Side-chain preferences of an antibody Fv modelled against a DUF4248 protein

The starting design is an antibody Fv that sits with both variable domains against a DUF4248 domain-containing protein from Bacteroidales. All structures and binding effects described here are computed rather than measured, and may be mistaken.

Target sequence: MSDFKIHAYGLQELAMLYFPNSTPQSASNQLKKWMNKEKLLAKLEDAGYSTGQKILTPRQVRTITDHVGEP

Starting design: VH: EVQLVESGGVLVKPGGSLKLSCAASGFTFSDYSMSWVRQTPEKRLEWVATISRSGSFTYYTDDVKGRFTVSRDNARNNLFLQMSHLRSEDTGIYYCSRRGVSSSSTFWGRGTTLTVSS VL: DIQMTQSPTSLSVSVGETVTITCRISENIYNLLAWYQQKEGKSPQLLVYAASNLVDGVPSRFSGSGSGTQYSLKINSLQSEDFGNYYCQHSFQYPLTFGGGTKVEIK

Predicted structure:
């Protein structure tokens, strides 16, 4: 087993770490629902996130994982 | 080798206060969210609190809100649970745990026993 | 809060029998369900994560299955070291609730 590390991820790539038994589309959709929660979305926007991004910056990944926990 | 060692559990009278500690080693402590989970005398497991990597976010079960505070010292690899207004229902074994949301990275310490009794 | 209903509460079984423990959940948790084993005097140990992923070193007689709102832990050909308490837990959202537990004991 490997430790999770902060770096840039594809949105779908990160989603599959959280939801490994889901299809890529289902995993991405659920991660987007988590990201759209009011407190987290505001912090992500401050970190430069915009709807439609396919690649998340390390800062955006840190923001998500600090809020919801590490996969 | 990952280790989590809880301490501070004792007998306390109702209404009392107590601080539990958890010493972490064998991993980069500041990379993980940490939780407190307790086990009642009836063997039920109850999540108590979680703190994010940096300590910026804390989450508590409703039963303990306003009475318990989770904190961490990343420089010294310690997790803490400050408890006040203790009730008999708080009696149990308190475990420190490293949180993994969807992975096998979850790890539990050995626990420390708190008894709240007259 | 997500309600977790674990059944049965207890089982009295013999070595070699097959055991199934079920966890029913009040809403979809997207397979973010873990199973723990706790032997007498020990802390809980993770057996299964993400509903069906077996932790390295856990015997293959254990398996997790299910999706949505219903999940199961199965122990094929139960061994003497498998007696103890079993718990499900979701990690989908706070609060991170546990099932009520299942005691598996010798008949």
């Amino acid at each position: 087993m490997s430790d999770f590390k902060i770096h840039a991820y594809g949105l779908q790539e990160l989603a599959m770490l959280y939801f490994p038994n889901s299809t890529p589309q289902s995993a991405s959709n659920q991660l987007k629902k988590w990201m759209n929660k009011e407190k987290l979305l505001a912090k992500l926007e401050d970190a430069g996130y915009s709807t439609g991004q396919k690649i998340l910056t390390p800062r955006q990944v840190r923001t998500i994982t600090d809020h919801v926990g590490e996969p | 080798e990952v280790q989590l060692v809880e301490s501070g559990g004792v007998l306390v009278k109702p209404g009392g206060s107590l601080k539990l500690s958890c010493a972490a080693s064998g991993f980069t402590f500041s990379d993980y969210s940490m939780s407190w989970v307790r086990q009642t005398p009836e063997k039920r497991l109850e999540w108590v609190a979680t703190i994010s990597r940096s300590g910026s976010f804390t989450y508590y079960t409703d039963d303990v809100k306003g009475r318990f505070t989770v904190s961490r010292d990343n420089a010294r690899n310690n997790l803490f649970l400050q408890m006040s207004h203790l009730r008999s229902e708080d009696t149990g074994i308190y475990y420190c745990s490293r949180r993994g949301v969807s992975s096998s990275s979850t790890f539990w310490g050995r626990g420390t026993t708190l008894t709240v009794s007259s | 809060d997500i309600q977790m209903t674990q059944s049965p509460t207890s089982l009295s079984v013999s070595v070699g029998e097959t055991v199934t423990i079920t966890c029913r959940i009040s809403e979809n948790i997207y397979n973010l369900l873990a199973w723990y084993q706790q032997k007498e005097g020990k802390s809980p140990q993770l057996l299964v994560y993400a509903a069906s992923n077996l932790v390295d070193g856990v015997p293959s007689r254990f398996s997790g299955s299910g999706s949505g709102t219903q999940y199961s832990l199965k122990i094929n050909s139960l061994q003497s070291e498998d007696f103890g308490n079993y718990y499900c837990q979701h990690s989908f959202q706070y609060p991170l609730t546990f099932g009520g537990g299942t005691k598996v004991e010798i008949k």

Numbering is sequential along each chain, not by an antibody scheme. Heavy- and light-chain residues carry the prefixes H: and L:, and unprefixed residues belong to the target.

CDR-H3 lies along the target's terminal loop, Gly69 to Pro71, and reaches Leu17 and Tyr18. CDR-H2 covers the helical stretch from Arg62 to His67, while CDR-H1 hydrogen-bonds to Asp3 and Glu70. The light chain rests on Phe19, Pro20, Asn21, Gln30 and Trp34. Each candidate is made from, and compared with, the working design, meaning the best so far.

Substituting H:serine 104 to leucine in CDR-H3 is predicted to disfavor binding strongly. The serine only grazes Met1, and the leucine candidate has no reliable bound pose. So light a contact explains little, although the loop may lack room for a larger residue. Serine stays.

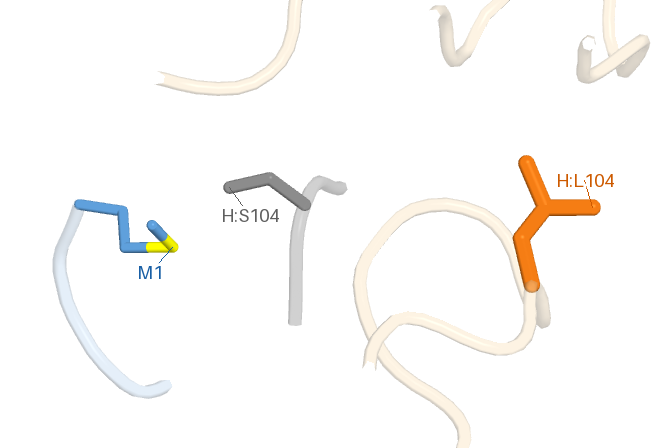
H:serine 104 to leucine near Met1, overlaid on the earlier pose, with the old side chain gray, the new one orange and target residues blue. These views use one predicted model apiece and draw its polar contacts as dashes; the text follows the consensus of the predictions, so the two can differ.

When H:serine 103 to aspartate is introduced next door, predicted affinity falls sharply. The serine hydrogen-bonds to the backbone of Pro71, whereas the candidate cannot be placed with confidence. Aspartate lacks a hydroxyl donor and would bring negative charge toward the target's acidic end, which may be why. It is discarded.

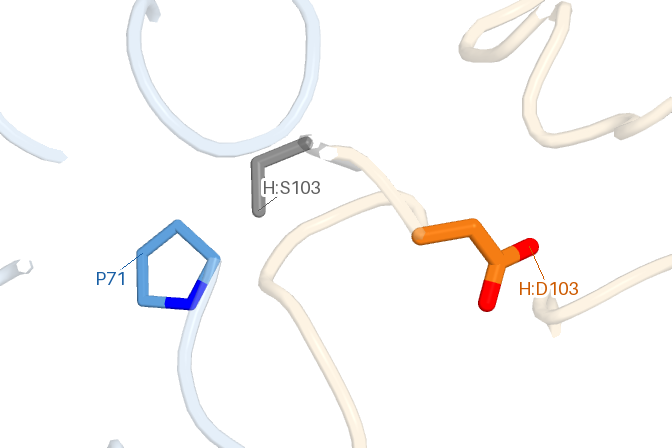
H:serine 103 to aspartate beside Pro71, overlaid on the earlier pose.

With H:glycine 100 to leucine in CDR-H3, the modelled association seems to improve. Glycine scarcely meets Glu70 and Pro71, while leucine lies against both. H:Val101 and H:Ser102 gain hydrogen bonds to the Pro71 backbone, and H:Ser102 loses its bond to Tyr18. Added surface or a less flexible loop could account for the gain. This candidate becomes the working design.

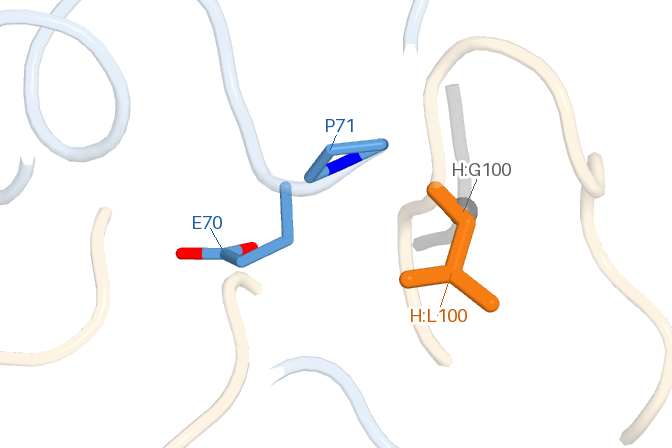
H:glycine 100 to leucine with Glu70 and Pro71.

Substituting H:tyrosine 32 to histidine in CDR-H1 has a roughly neutral influence on predicted binding. The hydrogen bond to Asp3 disappears, and the shorter ring just brushes Glu70. Elsewhere, H:Ser102 recovers its bond to the Tyr18 backbone and H:Arg53 stops packing against Asp66. The tyrosine's bond thus appears dispensable or readily offset, but the working design is unchanged.

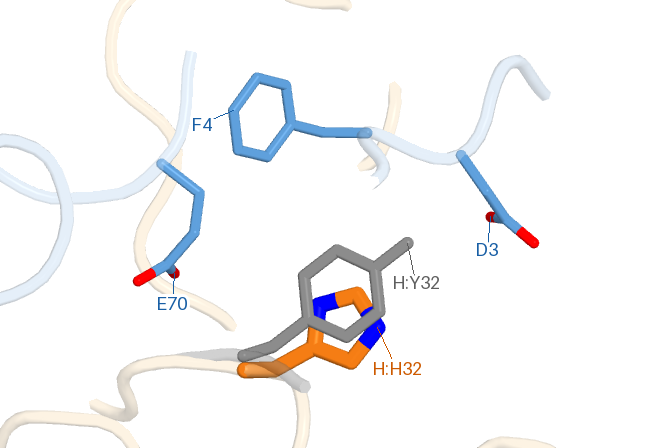
H:tyrosine 32 to histidine with Asp3, Phe4 and Glu70.

When H:arginine 99 to lysine enters CDR-H3, expected affinity drops steeply. Arginine hydrogen-bonds to the backbone of Val68, and with lysine no convincing complex emerges. Since both are positive, the reach and flat, multi-donor shape of the guanidinium group probably matter beyond charge. Arginine is retained.

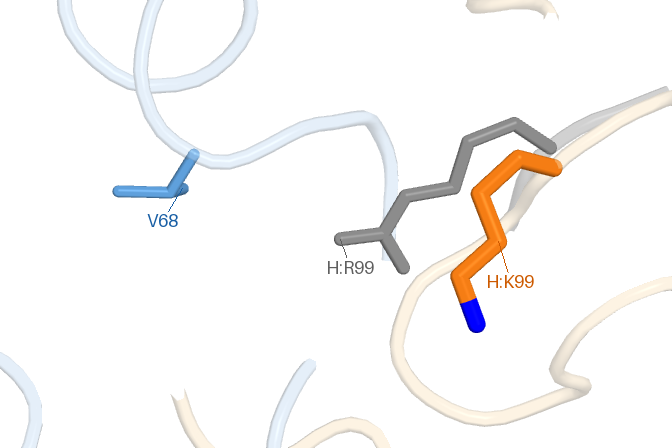
H:arginine 99 to lysine beside Val68.

With H:leucine 100 to alanine, the computed association seems to hold. Packing against Glu70 and Pro71 dwindles to a light touch, and H:Ser102 regains its bond to the Tyr18 backbone. This suggests that the earlier gain owes more to replacing flexible glycine than to leucine's bulk. Leucine remains in the working design.

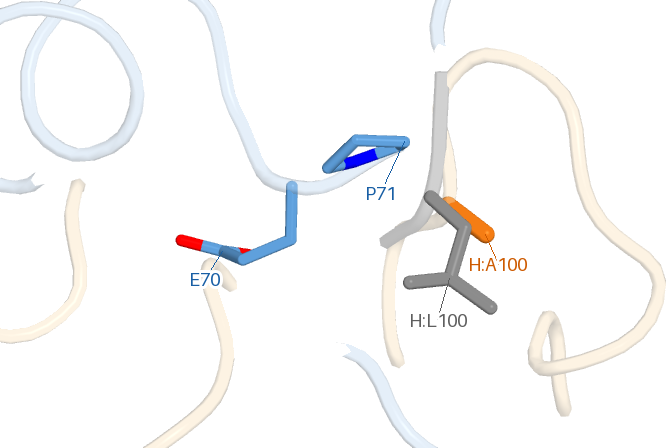
H:leucine 100 to alanine with Glu70 and Pro71.

Substituting H:arginine 53 to glutamate in CDR-H2 is predicted to weigh heavily against binding. Although close to the like-charged Arg62, this arginine hydrogen-bonds to that residue's backbone and to Thr65, and forms salt bridges with Asp66 and Glu70. The glutamate candidate has no dependable pose, plausibly because attraction to those carboxylates turns into repulsion. It is set aside.

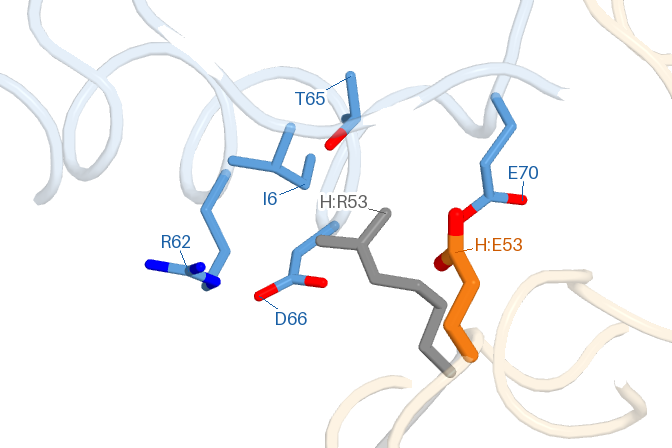
H:arginine 53 to glutamate among Ile6, Arg62, Thr65, Asp66 and Glu70, overlaid on the earlier pose.

When H:tyrosine 32 to asparagine, H:serine 52 to histidine and L:tyrosine 94 to methionine are made together, predicted affinity falls a long way. Beforehand, H:Tyr32 bonds to Asp3, H:Ser52 skims Asp66, and L:Tyr94 in CDR-L3 skims His67 and Val68. Afterward, the binding arrangement is uncertain. Histidine might crowd CDR-H2 against the helix, but no substitution can be singled out, and none is kept.

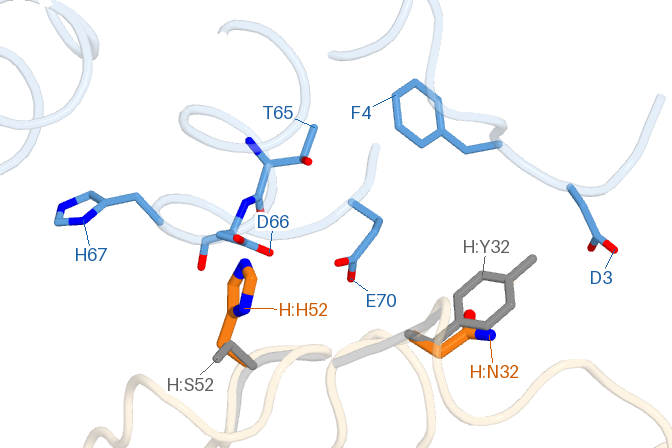
H:tyrosine 32 to asparagine and H:serine 52 to histidine near Asp3, Asp66 and Glu70, overlaid on the earlier pose.

With H:tyrosine 32 to phenylalanine, H:serine 33 to arginine and H:phenylalanine 57 to tyrosine, the modelled association seems to deteriorate severely. The original residues respectively bond to Asp3, hold Glu70 through backbone and side chain, and lie against Lys43 and Asp66. No credible pose replaces these contacts. Arginine may be too long for the close fit at Glu70, though the combination leaves this unproven. All three are dropped.

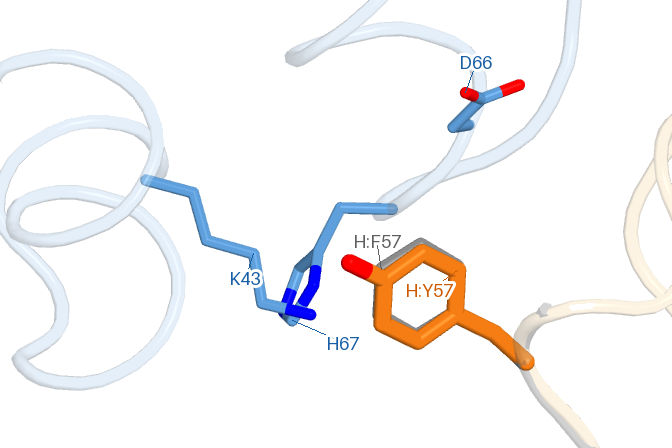
H:phenylalanine 57 to tyrosine with Lys43, Asp66 and His67, overlaid on the earlier pose.

Substituting H:arginine 98 to threonine at the base of CDR-H3 is expected to disfavor binding greatly. The arginine has no persistent target contact, yet the candidate lacks a trustworthy pose. Contacts do not explain this; the arginine may support the loop's shape or supply useful positive charge. It stays.

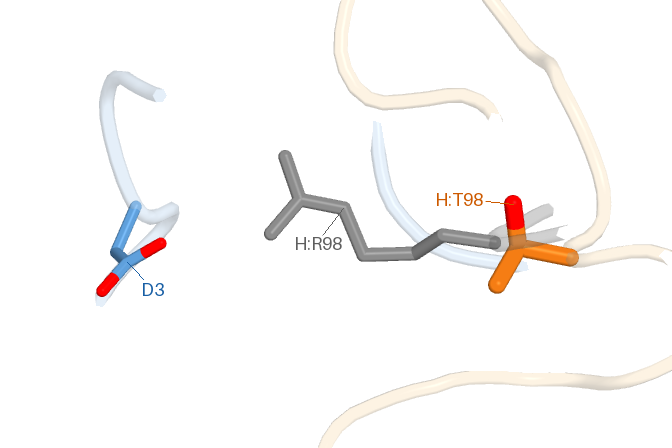
H:arginine 98 to threonine, shown with Asp3.

When L:asparagine 53 to aspartate is placed in CDR-L2, computed affinity declines sharply. Asparagine hydrogen-bonds to Asn21, while the aspartate candidate finds no well-defined placement. The two are nearly identical in shape, so the lost amide donor or the added charge is the likely cause. The substitution is not adopted.

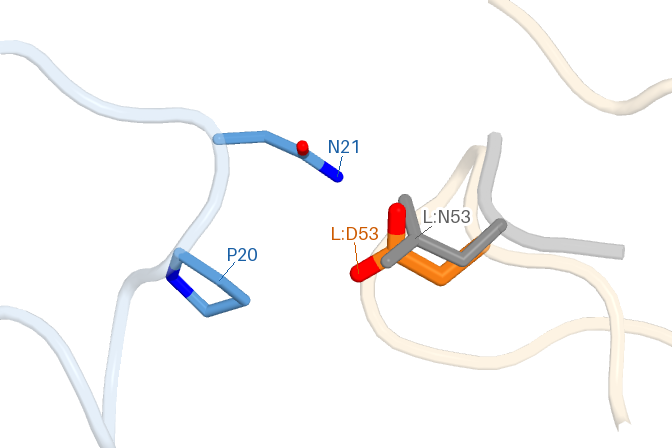
L:asparagine 53 to aspartate near Pro20 and Asn21, overlaid on the earlier pose.

With L:tyrosine 30 to serine in CDR-L1, the predicted association seems to strengthen. Tyrosine lies against Phe19 and Gln30, whereas serine keeps the Phe19 contact and hydrogen-bonds to Gln30. H:Val101 also comes to rest on Trp34. A small hydroxyl side chain may suit the glutamine's amide and let the surfaces settle closer. The serine is carried forward.

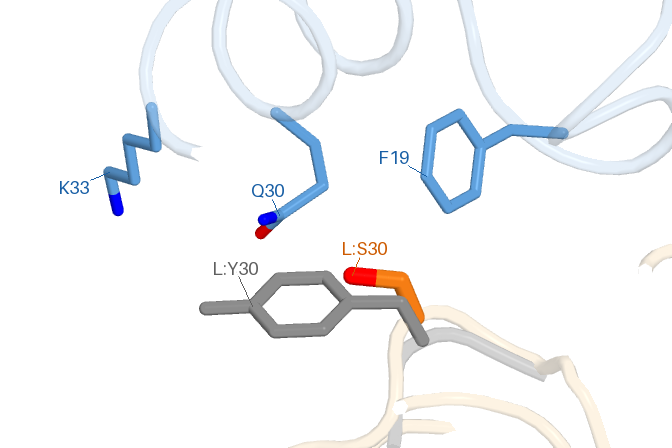
L:tyrosine 30 to serine with Phe19, Gln30 and Lys33.

Substituting H:valine 101 to glutamate in CDR-H3 is predicted to impair binding severely. Valine nestles among Tyr18, Trp34, Gly69 and Glu70, and pairs its backbone with that of Glu70. With glutamate, no reliable complex is obtained. Burying a carboxylate among aromatic rings and beside another acid is probably costly. Valine is kept.

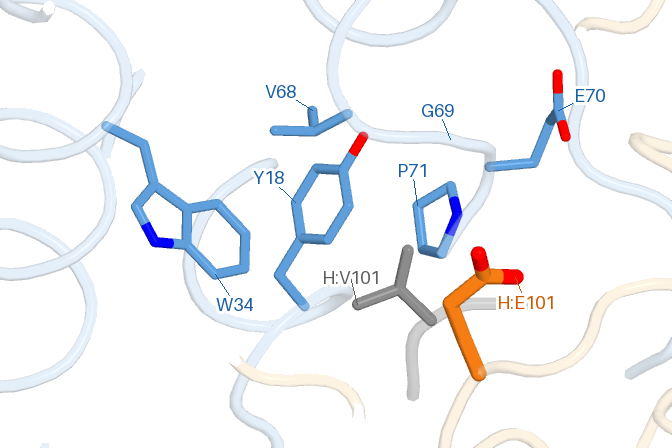
H:valine 101 to glutamate among Tyr18, Trp34 and Val68 to Pro71, overlaid on the earlier pose.

When H:serine 102 to alanine, L:serine 30 to phenylalanine and L:tyrosine 94 to tryptophan are combined, expected affinity falls steeply. H:Ala102 keeps the contacts with Tyr18 and Pro71 but loses the hydrogen bond to the Leu17 backbone. L:Phe30 packs against Phe19 and Gln30 without serine's hydrogen bond, and H:Val101 leaves Trp34. L:Trp94 gains a bond to the His67 backbone, and CDR-H2 adds contacts with Asp66, His67 and Glu70. The lost hydroxyls may outweigh these gains, but their separate effects are unknown. The working design stands.

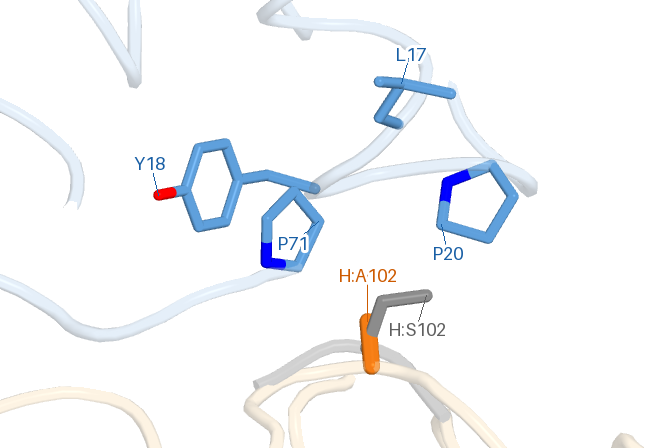
H:serine 102 to alanine with Leu17, Tyr18, Pro20 and Pro71.

With H:serine 33 to threonine, H:phenylalanine 57 to valine and H:serine 105 to histidine, the computed association seems to improve. Threonine preserves the hydrogen bonding to Glu70, and valine trades Lys43 for His67 while staying on Asp66. Histidine, where serine had no lasting contact, lies against Asp3 and hydrogen-bonds to it. H:Ser52, H:Arg53 and H:Tyr59 gain packing against Asp66, Glu70 and His67, respectively, while some against Thr65, Trp34 and Tyr18 is lost. The new hold on Asp3 and a closer CDR-H2 may both help, but credit cannot be divided. All three join the working design.

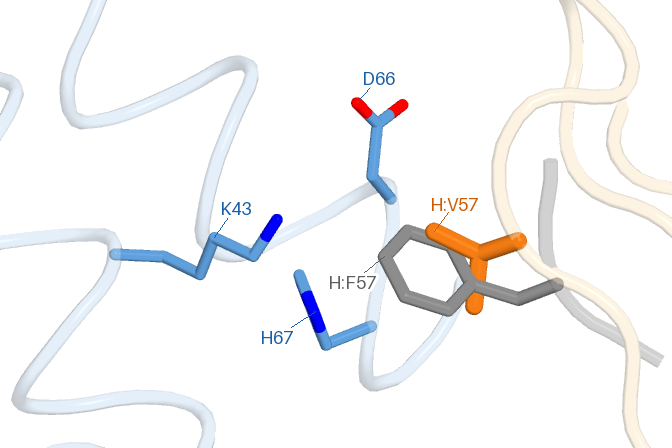
H:phenylalanine 57 to valine with Lys43, Asp66 and His67.

Substituting H:serine 104 to aspartate is predicted to disfavor binding. Aspartate packs against Met1, which serine only grazes, so more contact brings no benefit here. Taken with the leucine result, this suggests that the position prefers a small residue, with charge a possible further burden. Serine remains.

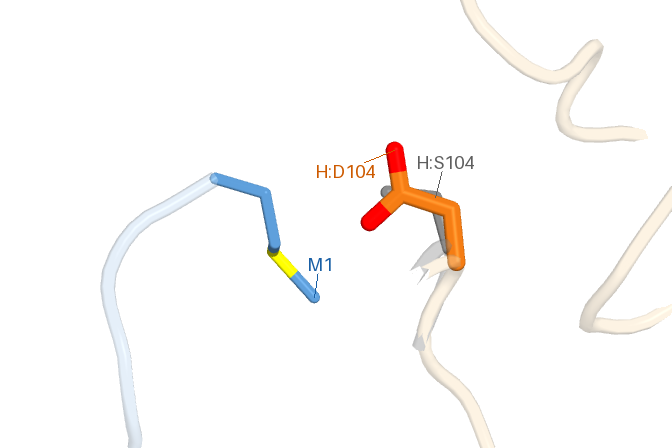
H:serine 104 to aspartate beside Met1.

When H:threonine 33 to asparagine, H:serine 52 to threonine and L:leucine 32 to glycine are introduced together, predicted affinity drops greatly. The original residues bond to Glu70, rest on Asp66, and cover Phe19 and Trp34, respectively, whereas the candidate has no assured pose. Glycine would strip nonpolar cover from the aromatic patch, but either heavy-chain substitution could also be responsible. None is retained.

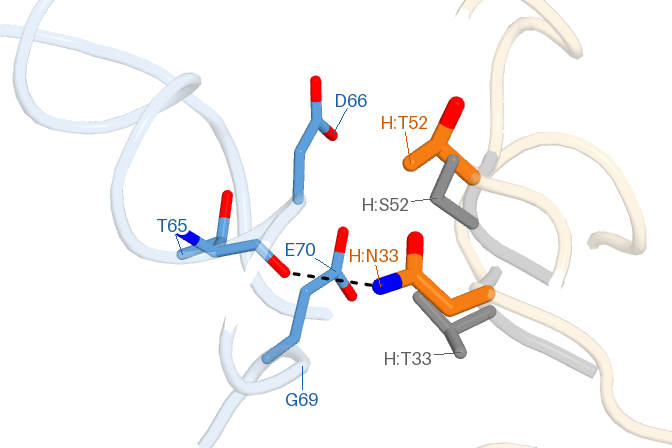
H:threonine 33 to asparagine and H:serine 52 to threonine with Thr65, Asp66, Gly69 and Glu70, overlaid on the earlier pose.

The best design overall therefore carries H:Thr33, H:Val57, H:Leu100, H:His105 and L:Ser30. It is predicted to bind far better than the starting design, and its interface is modelled with confidence.

Final design: VH: EVQLVESGGVLVKPGGSLKLSCAASGFTFSDYTMSWVRQTPEKRLEWVATISRSGSVTYYTDDVKGRFTVSRDNARNNLFLQMSHLRSEDTGIYYCSRRLVSSSHTFWGRGTTLTVSS VL: DIQMTQSPTSLSVSVGETVTITCRISENISNLLAWYQQKEGKSPQLLVYAASNLVDGVPSRFSGSGSGTQYSLKINSLQSEDFGNYYCQHSFQYPLTFGGGTKVEIK

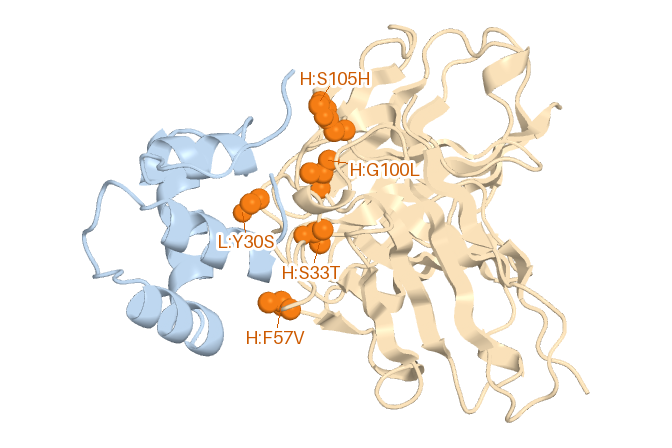
The final complex, with the target pale blue, the binder pale orange and side chains that differ from the start as orange spheres.

For this target, the predictions favor a binder that grips the terminal loop and complements the acidic residues around it. That means arginine at H:53 for Asp66 and Glu70, arginine at H:99 for the Val68 backbone, and arginine at H:98 despite its lack of steady contact. CDR-H3 fares best with leucine or alanine rather than glycine at H:100, nonpolar valine at H:101, and serines at H:103 and H:104. Serine at H:102, a small hydroxyl residue at H:33, valine at H:57 and histidine at H:105 are also favored, though only on the evidence of combined substitutions.

On the light chain, the predictions favor serine at L:30 for Gln30 and a neutral amide at L:53 for Asn21, while L:Leu32 and L:Phe92 provide nonpolar cover over Trp34 and its neighbours. The main thing to avoid is added negative charge, since every aspartate or glutamate introduced lowers predicted binding. Extra bulk at H:104 is also disfavored, as is treating lysine as equivalent to arginine at H:99.